Scientist: The target is a response regulatory domain-containing protein from Novosphingobium, possibly a single domain of it: MSERKRVLVVDDEMLVAMMLEDMLDDLGYQVVGPAASLKQAMDLAQSEALDCAILDLNLGQGVVSTPVAELLRERGVPFLLATGYGASAETDRLGHAGLLGKPFSTSDVENALKATLG

The starting binder is a nanobody: QVQLVESGGGLVQPGGSLRLSCVASGFTSSDHMMNWFRQAPGKEREFVAGVFSIINFIYYADSVKGRFTVSRDDAKNTVYLQMNSLKPEDTGVYYCKRFDIRTGESLWGQGTQVTVSS

The two are predicted to dock like this:
């Protein structure tokens, strides 16, 4: 009788966000958001009870989600970075729980969340 | 060359107030978060409050909401922490930390002591 784990999704691409929402629901998670803008993501990262987050690193127009990552780290909320590129010194400094390489499948998401949440 | 210097700590009675300053120097203009942390003897350093400069987004730990206020003076490269209604459990060394949102690098100040006792 445990509640679903709550996962914040931050991605500015509507179709990707909707795809993640469907995948997470199928896997038994509750989606918070999805948030498409930095301001909305920051508000949710501050205010919501969260078990994990999935962050797209680039939110378009030169905007990055690293402030969200830092806030989540300060709250002790683990997060995955959704990226089209591999690890870097910059991403390692953020203290992420893992990378979710684009393009990803439902099983990629499932495995990454199980590794993060146990 | 780059540094953060905290000041304004001291000894105060329960219910009293203090205002801490964090002065940043040697930085080029860059997008950043300025965060306050504190550490009581024998405990882990914990997040207190912060601000994300681009959108002036201010955030607080639950334990200080309504009692502490973050503000900033960009002309002086200074972030303030106004601490009201101080309690003995607020005792500790207060640090400011600057997080560069582009590189993911953090820089810590040396800290200022706050002691709340009767």
């Amino acid at each position: 009788m445990s509640e679903r784990k709550r996962v914040l999704v931050v991605d500015d691409e509507m179709l990707v966000a909707m795809m993640l929402e469907d995948m997470l629901d199928d896997l038994g998670y509750q989606v918070v958001g999805p948030a498409a803008s930095l301001k909305q993501a920051m508000d949710l990262a501050q205010s919501e009870a969260l078990d994990c987050a999935i962050l797209d690193l680039n939110l378009g127009q030169g905007v990055v989600s690293t402030p969200v990552a830092e806030l989540l780290r300060e709250r002790g909320v683990p997060f995955l970075l959704a990226t089209g590129y591999g690890a870097s010194a910059e991403t390692d400094r953020l203290g992420h729980a893992g990378l979710l390489g684009k393009p990803f499948s439902t099983s990629d998401v499932e495995n990454a969340l199980k590794a993060t949440l146990g | 060359q780059v540094q953060l210097v905290e000041s304004g700590g001291g000894l105060v009675q329960p219910g009293g107030s203090l205002r801490l300053s964090c002065v940043a120097s040697g930085f080029t203009s860059s997008d950043h978060m300025m965060n306050w942390f504190r550490q009581a003897p024998g405990k882990e350093r914990e997040f207190v409050a912060g601000v994300f400069s681009i959108i002036n987004f201010i955030y607080y730990a639950d334990s200080v909401k309504g009692r502490f206020t973050v503000s900033r003076d960009d002309a002086k490269n200074t972030v303030y922490l106004q601490m009201n209604s101080l309690k003995p459990e607020d005792t500790g060394v207060y640090y400011c930390k600057r997080f560069d949102i582009r590189t993911g690098e953090s820089l810590w100040g040396q800290g200022t002591q706050v002691t709340v006792s009767s």

With residues numbered sequentially along each chain, not by an antibody scheme, how does it sit?

Colleague: It has no reliable placement on the target. All structures and binding outcomes here are predicted by computation, not measured.

Scientist: What does G104R do, in the binder's CDR3?

Colleague: Predicted affinity decreases, so the starting design remains the template, our best so far. A long, positive side chain replaces flexible glycine, but neither version settles on the target, so contacts cannot explain why.

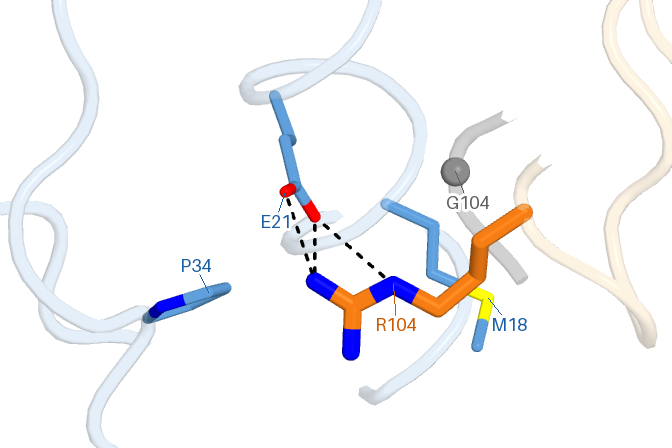
G104R near target Met18, Glu21 and Pro34, with the old binder overlaid on the new pose, the old side chain gray, the new orange and target residues blue. Here and below, any dashes link polar atoms that lie close in one sampled model; a bond that most other predictions lack is treated as absent in the text.

Scientist: And I101V, in the same loop?

Colleague: It is expected to enhance affinity, and becomes the template. The binder now has a defined position, with Val101 making a backbone hydrogen bond to target Thr66 and resting against Pro67. Valine is one carbon smaller than isoleucine and may fit this helical surface better.

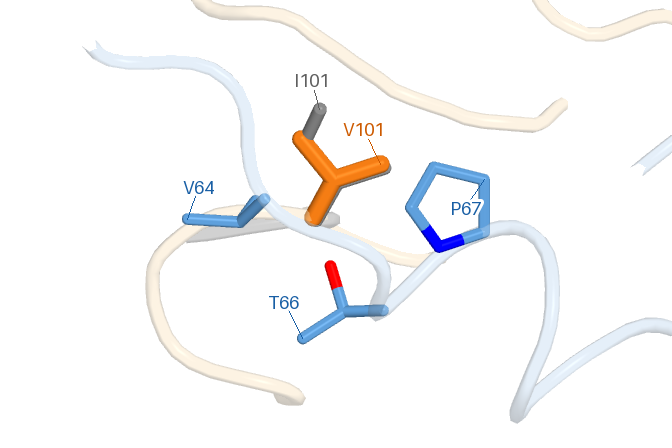
I101V beside target Val64, Thr66 and Pro67.

Scientist: What about Y59E+E105S?

Colleague: Predicted affinity decreases sharply. In the template, CDR2's Tyr59 touches target Gln46 and Leu71, while CDR3's Glu105 forms a salt bridge with target Arg93. The variant cannot be placed reliably. Putting a charge beside leucine or removing the salt bridge could each be responsible.

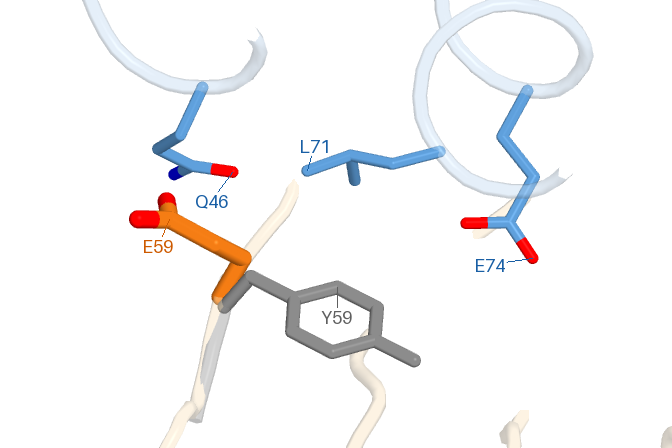
Y59E overlaid on the earlier pose, with target Gln46, Leu71 and Glu74.

Scientist: How does N35K fare, in CDR1?

Colleague: It is predicted to weaken binding greatly. Asn35 hydrogen-bonds to target Glu74, and with lysine the binder's position becomes uncertain. Although its charge complements glutamate, lysine is probably too long here.

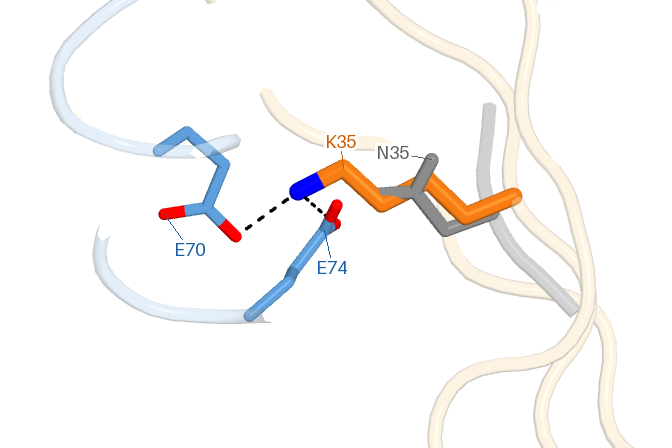
N35K near target Glu70 and Glu74.

Scientist: And M33Y+F52I?

Colleague: The pair is expected to reduce affinity substantially. CDR1's Met33 lies against target Pro67 and Glu70, and CDR2's Phe52 against target Leu38 and Pro67. No clear arrangement survives the edits. Tyrosine may crowd the proline, or isoleucine may cover it poorly; this round cannot separate them.

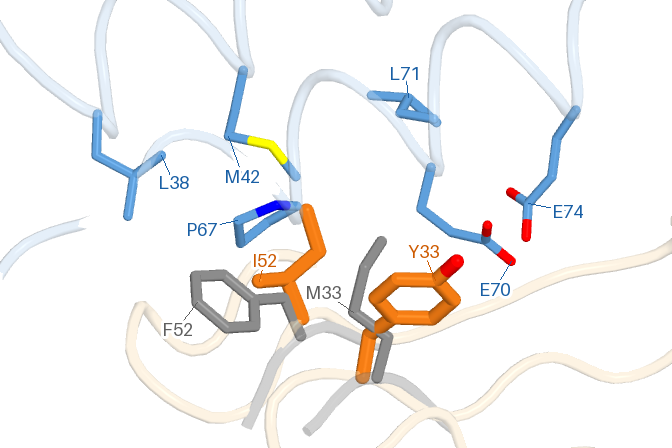
M33Y+F52I overlaid on the earlier pose, with target Leu38, Met42, Pro67, Glu70, Leu71 and Glu74.

Scientist: What happens with Y59S+V101P?

Colleague: There is a large decrease in predicted affinity, and the binder's placement is unresolved. Serine lacks the ring that meets target Gln46 and Leu71. Proline restricts the backbone and has no amide hydrogen, which could disrupt the bond to target Thr66. Either might account for the loss.

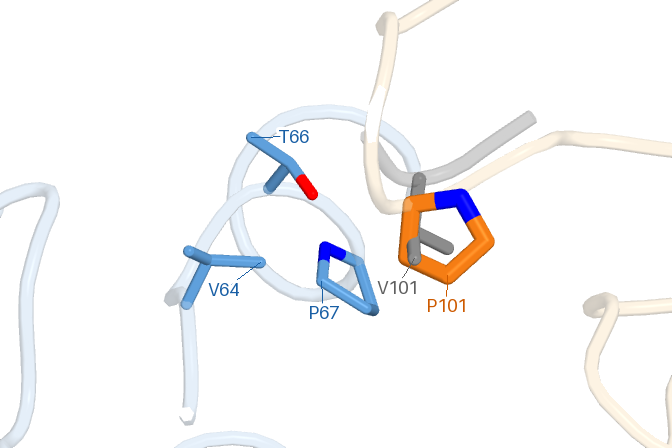
V101P beside target Val64, Thr66 and Pro67.

Scientist: And F57P, in CDR2?

Colleague: Binding is predicted to weaken severely. Phe57 covers Met42 and Asp43 on a target helix, whereas the proline variant finds no dependable position. It likely loses that coverage and may distort the loop.

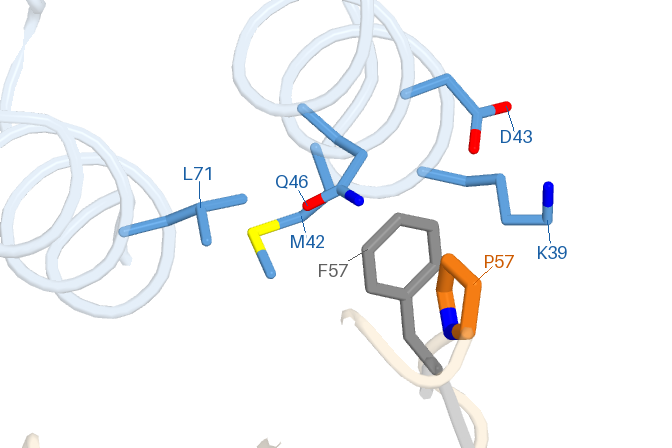
F57P overlaid on the earlier pose, with target Lys39, Met42, Asp43, Gln46 and Leu71.

Scientist: What does T103H do in CDR3?

Colleague: It is expected to reduce affinity greatly. Thr103 has a backbone hydrogen bond with target Arg93; with histidine, the complex is poorly defined. Even a backbone contact may depend on the side chain fitting nearby.

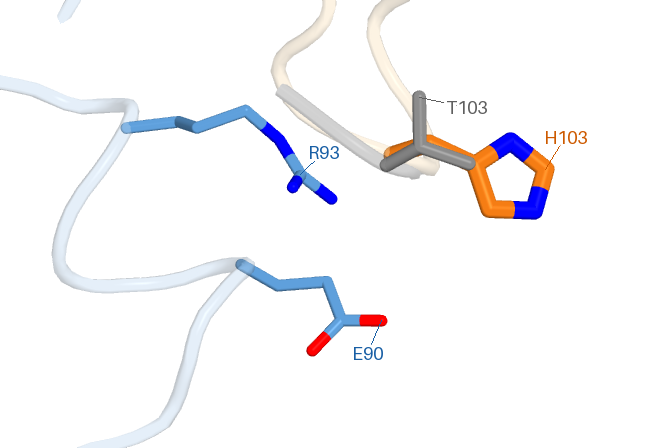
T103H near target Glu90 and Arg93.

Scientist: How about F99V, also in CDR3?

Colleague: Predicted affinity decreases steeply. Phe99 spans target Thr66, Glu70 and Leu94, and the variant has no convincing fit. Valine is hydrophobic too, but probably lacks the ring's reach.

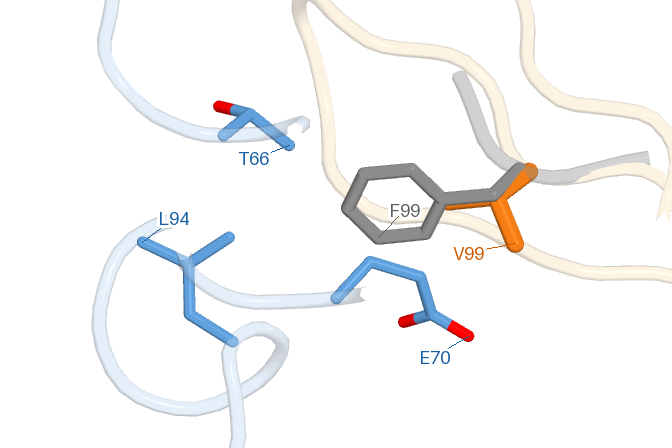
F99V among target Thr66, Glu70 and Leu94.

Scientist: And N56D+R102P?

Colleague: Together they are predicted to weaken binding considerably, leaving the binder's position uncertain. CDR2's Asn56 has no consistent target partner, while CDR3's Arg102 hydrogen-bonds to the backbone of Gly62 in a target loop. Proline cannot donate that bond, although the new negative charge at binder position 56 may also matter.

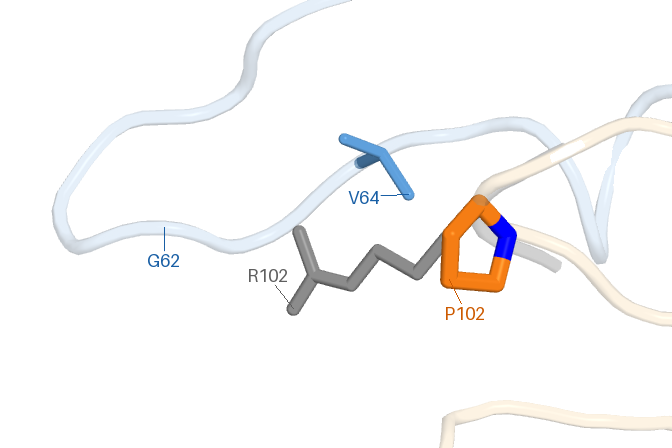
R102P overlaid on the earlier pose, with target Gly62 and Val64.

Scientist: What comes of Y59W?

Colleague: Predicted affinity increases, and the edit joins I101V in the template. Trp59 keeps tyrosine's contacts with target Gln46 and Leu71 and adds a hydrogen bond to Glu74. Binder Ile55 also gains contact with target Met42. A ring bearing an NH donor seems suited to this partly hydrophobic, partly acidic patch.

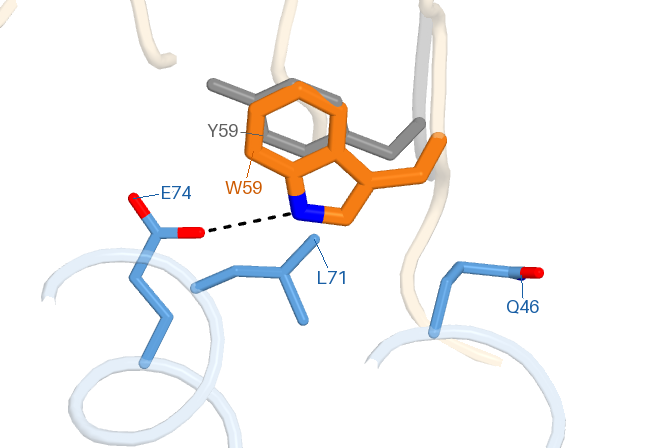
Y59W beside target Gln46, Leu71 and Glu74.

Scientist: And F52Y?

Colleague: It is predicted to strengthen binding greatly, and is carried forward. Phe52 touches target Leu38 and Pro67, whereas Tyr52 retains only Pro67. Aromatic rings often stack well on proline, but both residues have one and the added hydroxyl shows no target hydrogen bond, so the contacts leave this gain unexplained.

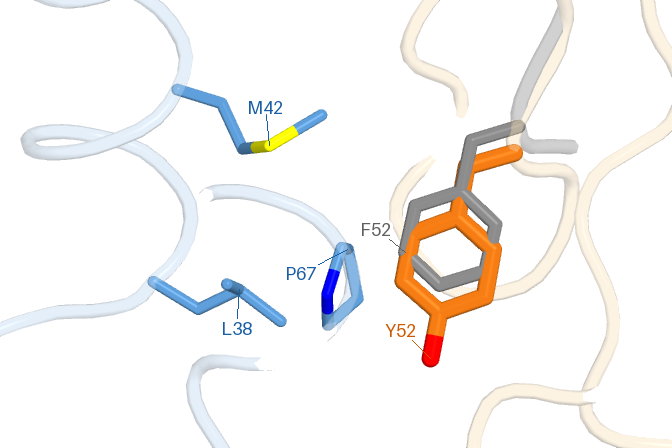
F52Y near target Leu38, Met42 and Pro67.

Scientist: What about Y52G at that position?

Colleague: Expect a large reduction in affinity. Glycine removes the ring lying on target Pro67, and the binder no longer settles into place. Lost packing and a looser CDR2 are both plausible causes.

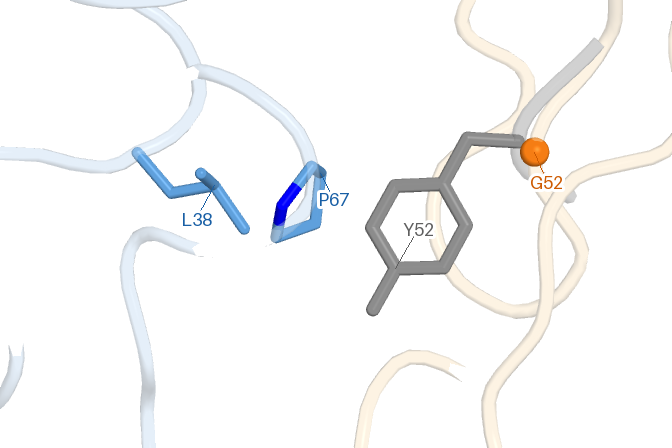
Y52G overlaid on the earlier pose, with target Leu38 and Pro67.

Scientist: How does W59H+G104V fare?

Colleague: The pair is expected to enhance affinity, and both enter the template. His59 preserves tryptophan's contacts with target Gln46 and Leu71 and its hydrogen bond to Glu74. Where Gly104 only grazes target Arg93 and Leu94, Val104 nestles against both and Glu90, adding a backbone hydrogen bond to Arg93. Meanwhile, binder Phe57 loses target Lys39, and binder Phe99 loses target Leu94. Valine's fuller coverage could explain the gain, but neither edit appears alone.

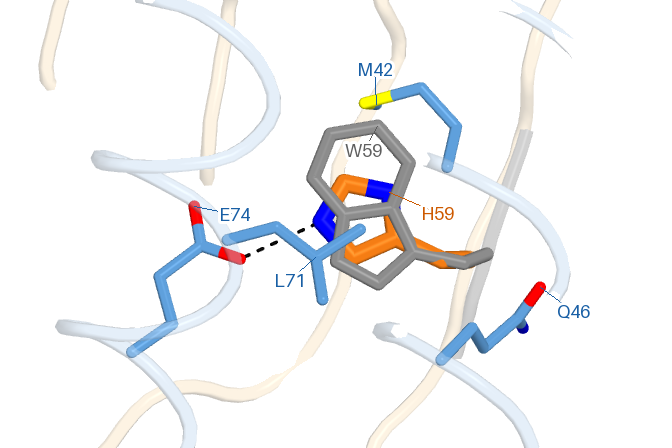
W59H beside target Met42, Gln46, Leu71 and Glu74.

Scientist: And F57L?

Colleague: Predicted affinity decreases. In this template Phe57 reaches target Met42, Asp43, Gln46 and Leu71, while leucine reaches only Met42. The broad ring appears to bridge the helices in a way the smaller side chain cannot.

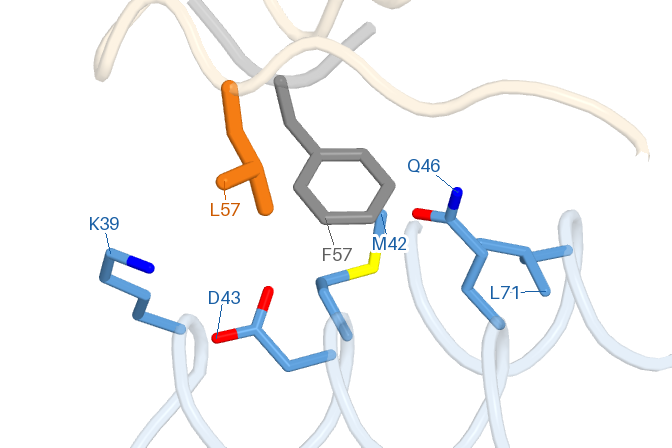
F57L near target Lys39, Met42, Asp43, Gln46 and Leu71.

Scientist: What does V101M do?

Colleague: It is predicted to weaken binding drastically. Valine's backbone bond to target Thr66 and contact with Pro67 give way to an ill-defined complex. Taken with isoleucine's result, this suggests little room for anything larger than valine.

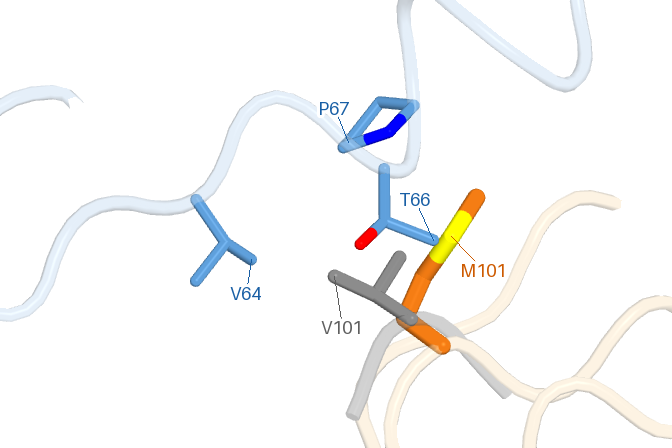
V101M beside target Val64, Thr66 and Pro67.

Scientist: And K97H, at the base of CDR3?

Colleague: That is expected to reduce affinity. Lys97 forms a salt bridge with target Glu70, despite the target's positive Arg73 nearby. With histidine the binder sits differently, and His97 merely brushes target Gln61. Shorter and mostly neutral, it probably cannot replace the charge pairing.

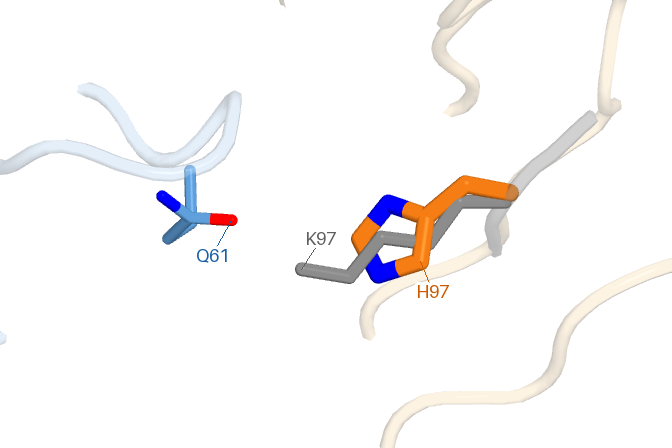
K97H near target Gln61, with the old binder overlaid on the new pose.

Scientist: Which design comes out best overall?

Colleague: The one carrying F52Y+Y59H+I101V+G104V, with a confidently modelled interface and far higher predicted affinity than the start: QVQLVESGGGLVQPGGSLRLSCVASGFTSSDHMMNWFRQAPGKEREFVAGVYSIINFIHYADSVKGRFTVSRDDAKNTVYLQMNSLKPEDTGVYYCKRFDVRTVESLWGQGTQVTVSS

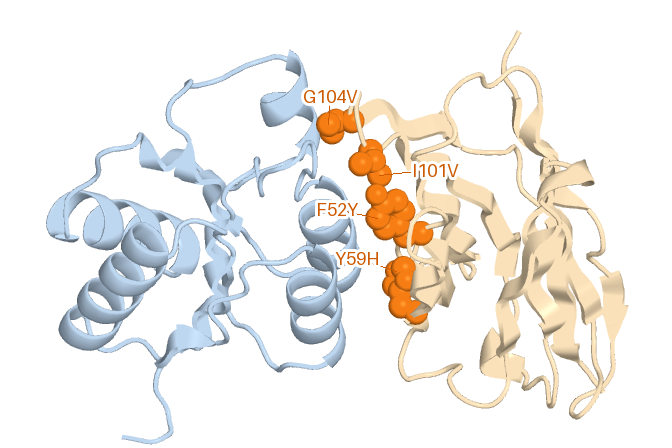
The whole final complex, with the target pale blue, the binder pale orange and side chains that differ from the start as orange spheres.

Scientist: So what does this target want from a binder?

Colleague: The predictions favor aromatic rings across its helices: tyrosine at binder position 52 on target Pro67, phenylalanine at 57 across target Met42 to Leu71, and phenylalanine at 99 on target Thr66 and Glu70. At binder position 59, they favor histidine or tryptophan, which can touch target Leu71 while hydrogen-bonding to Glu74.

In CDR3, compact Val101, Thr103 and Val104 accompany backbone bonds to target Thr66 and Arg93. Binder Asn35 and Lys97 supply partners for the target's acidic Glu74 and Glu70. Binder Met33, Arg102 and Glu105 also make contact, though support for them, as for Val104, comes from paired edits.

The predictions argue against stripping away those rings, enlarging binder residues 35, 101 or 103, or giving up Lys97's salt bridge. They also discourage proline in the contacting loops, since every variant that introduces one has much lower predicted affinity.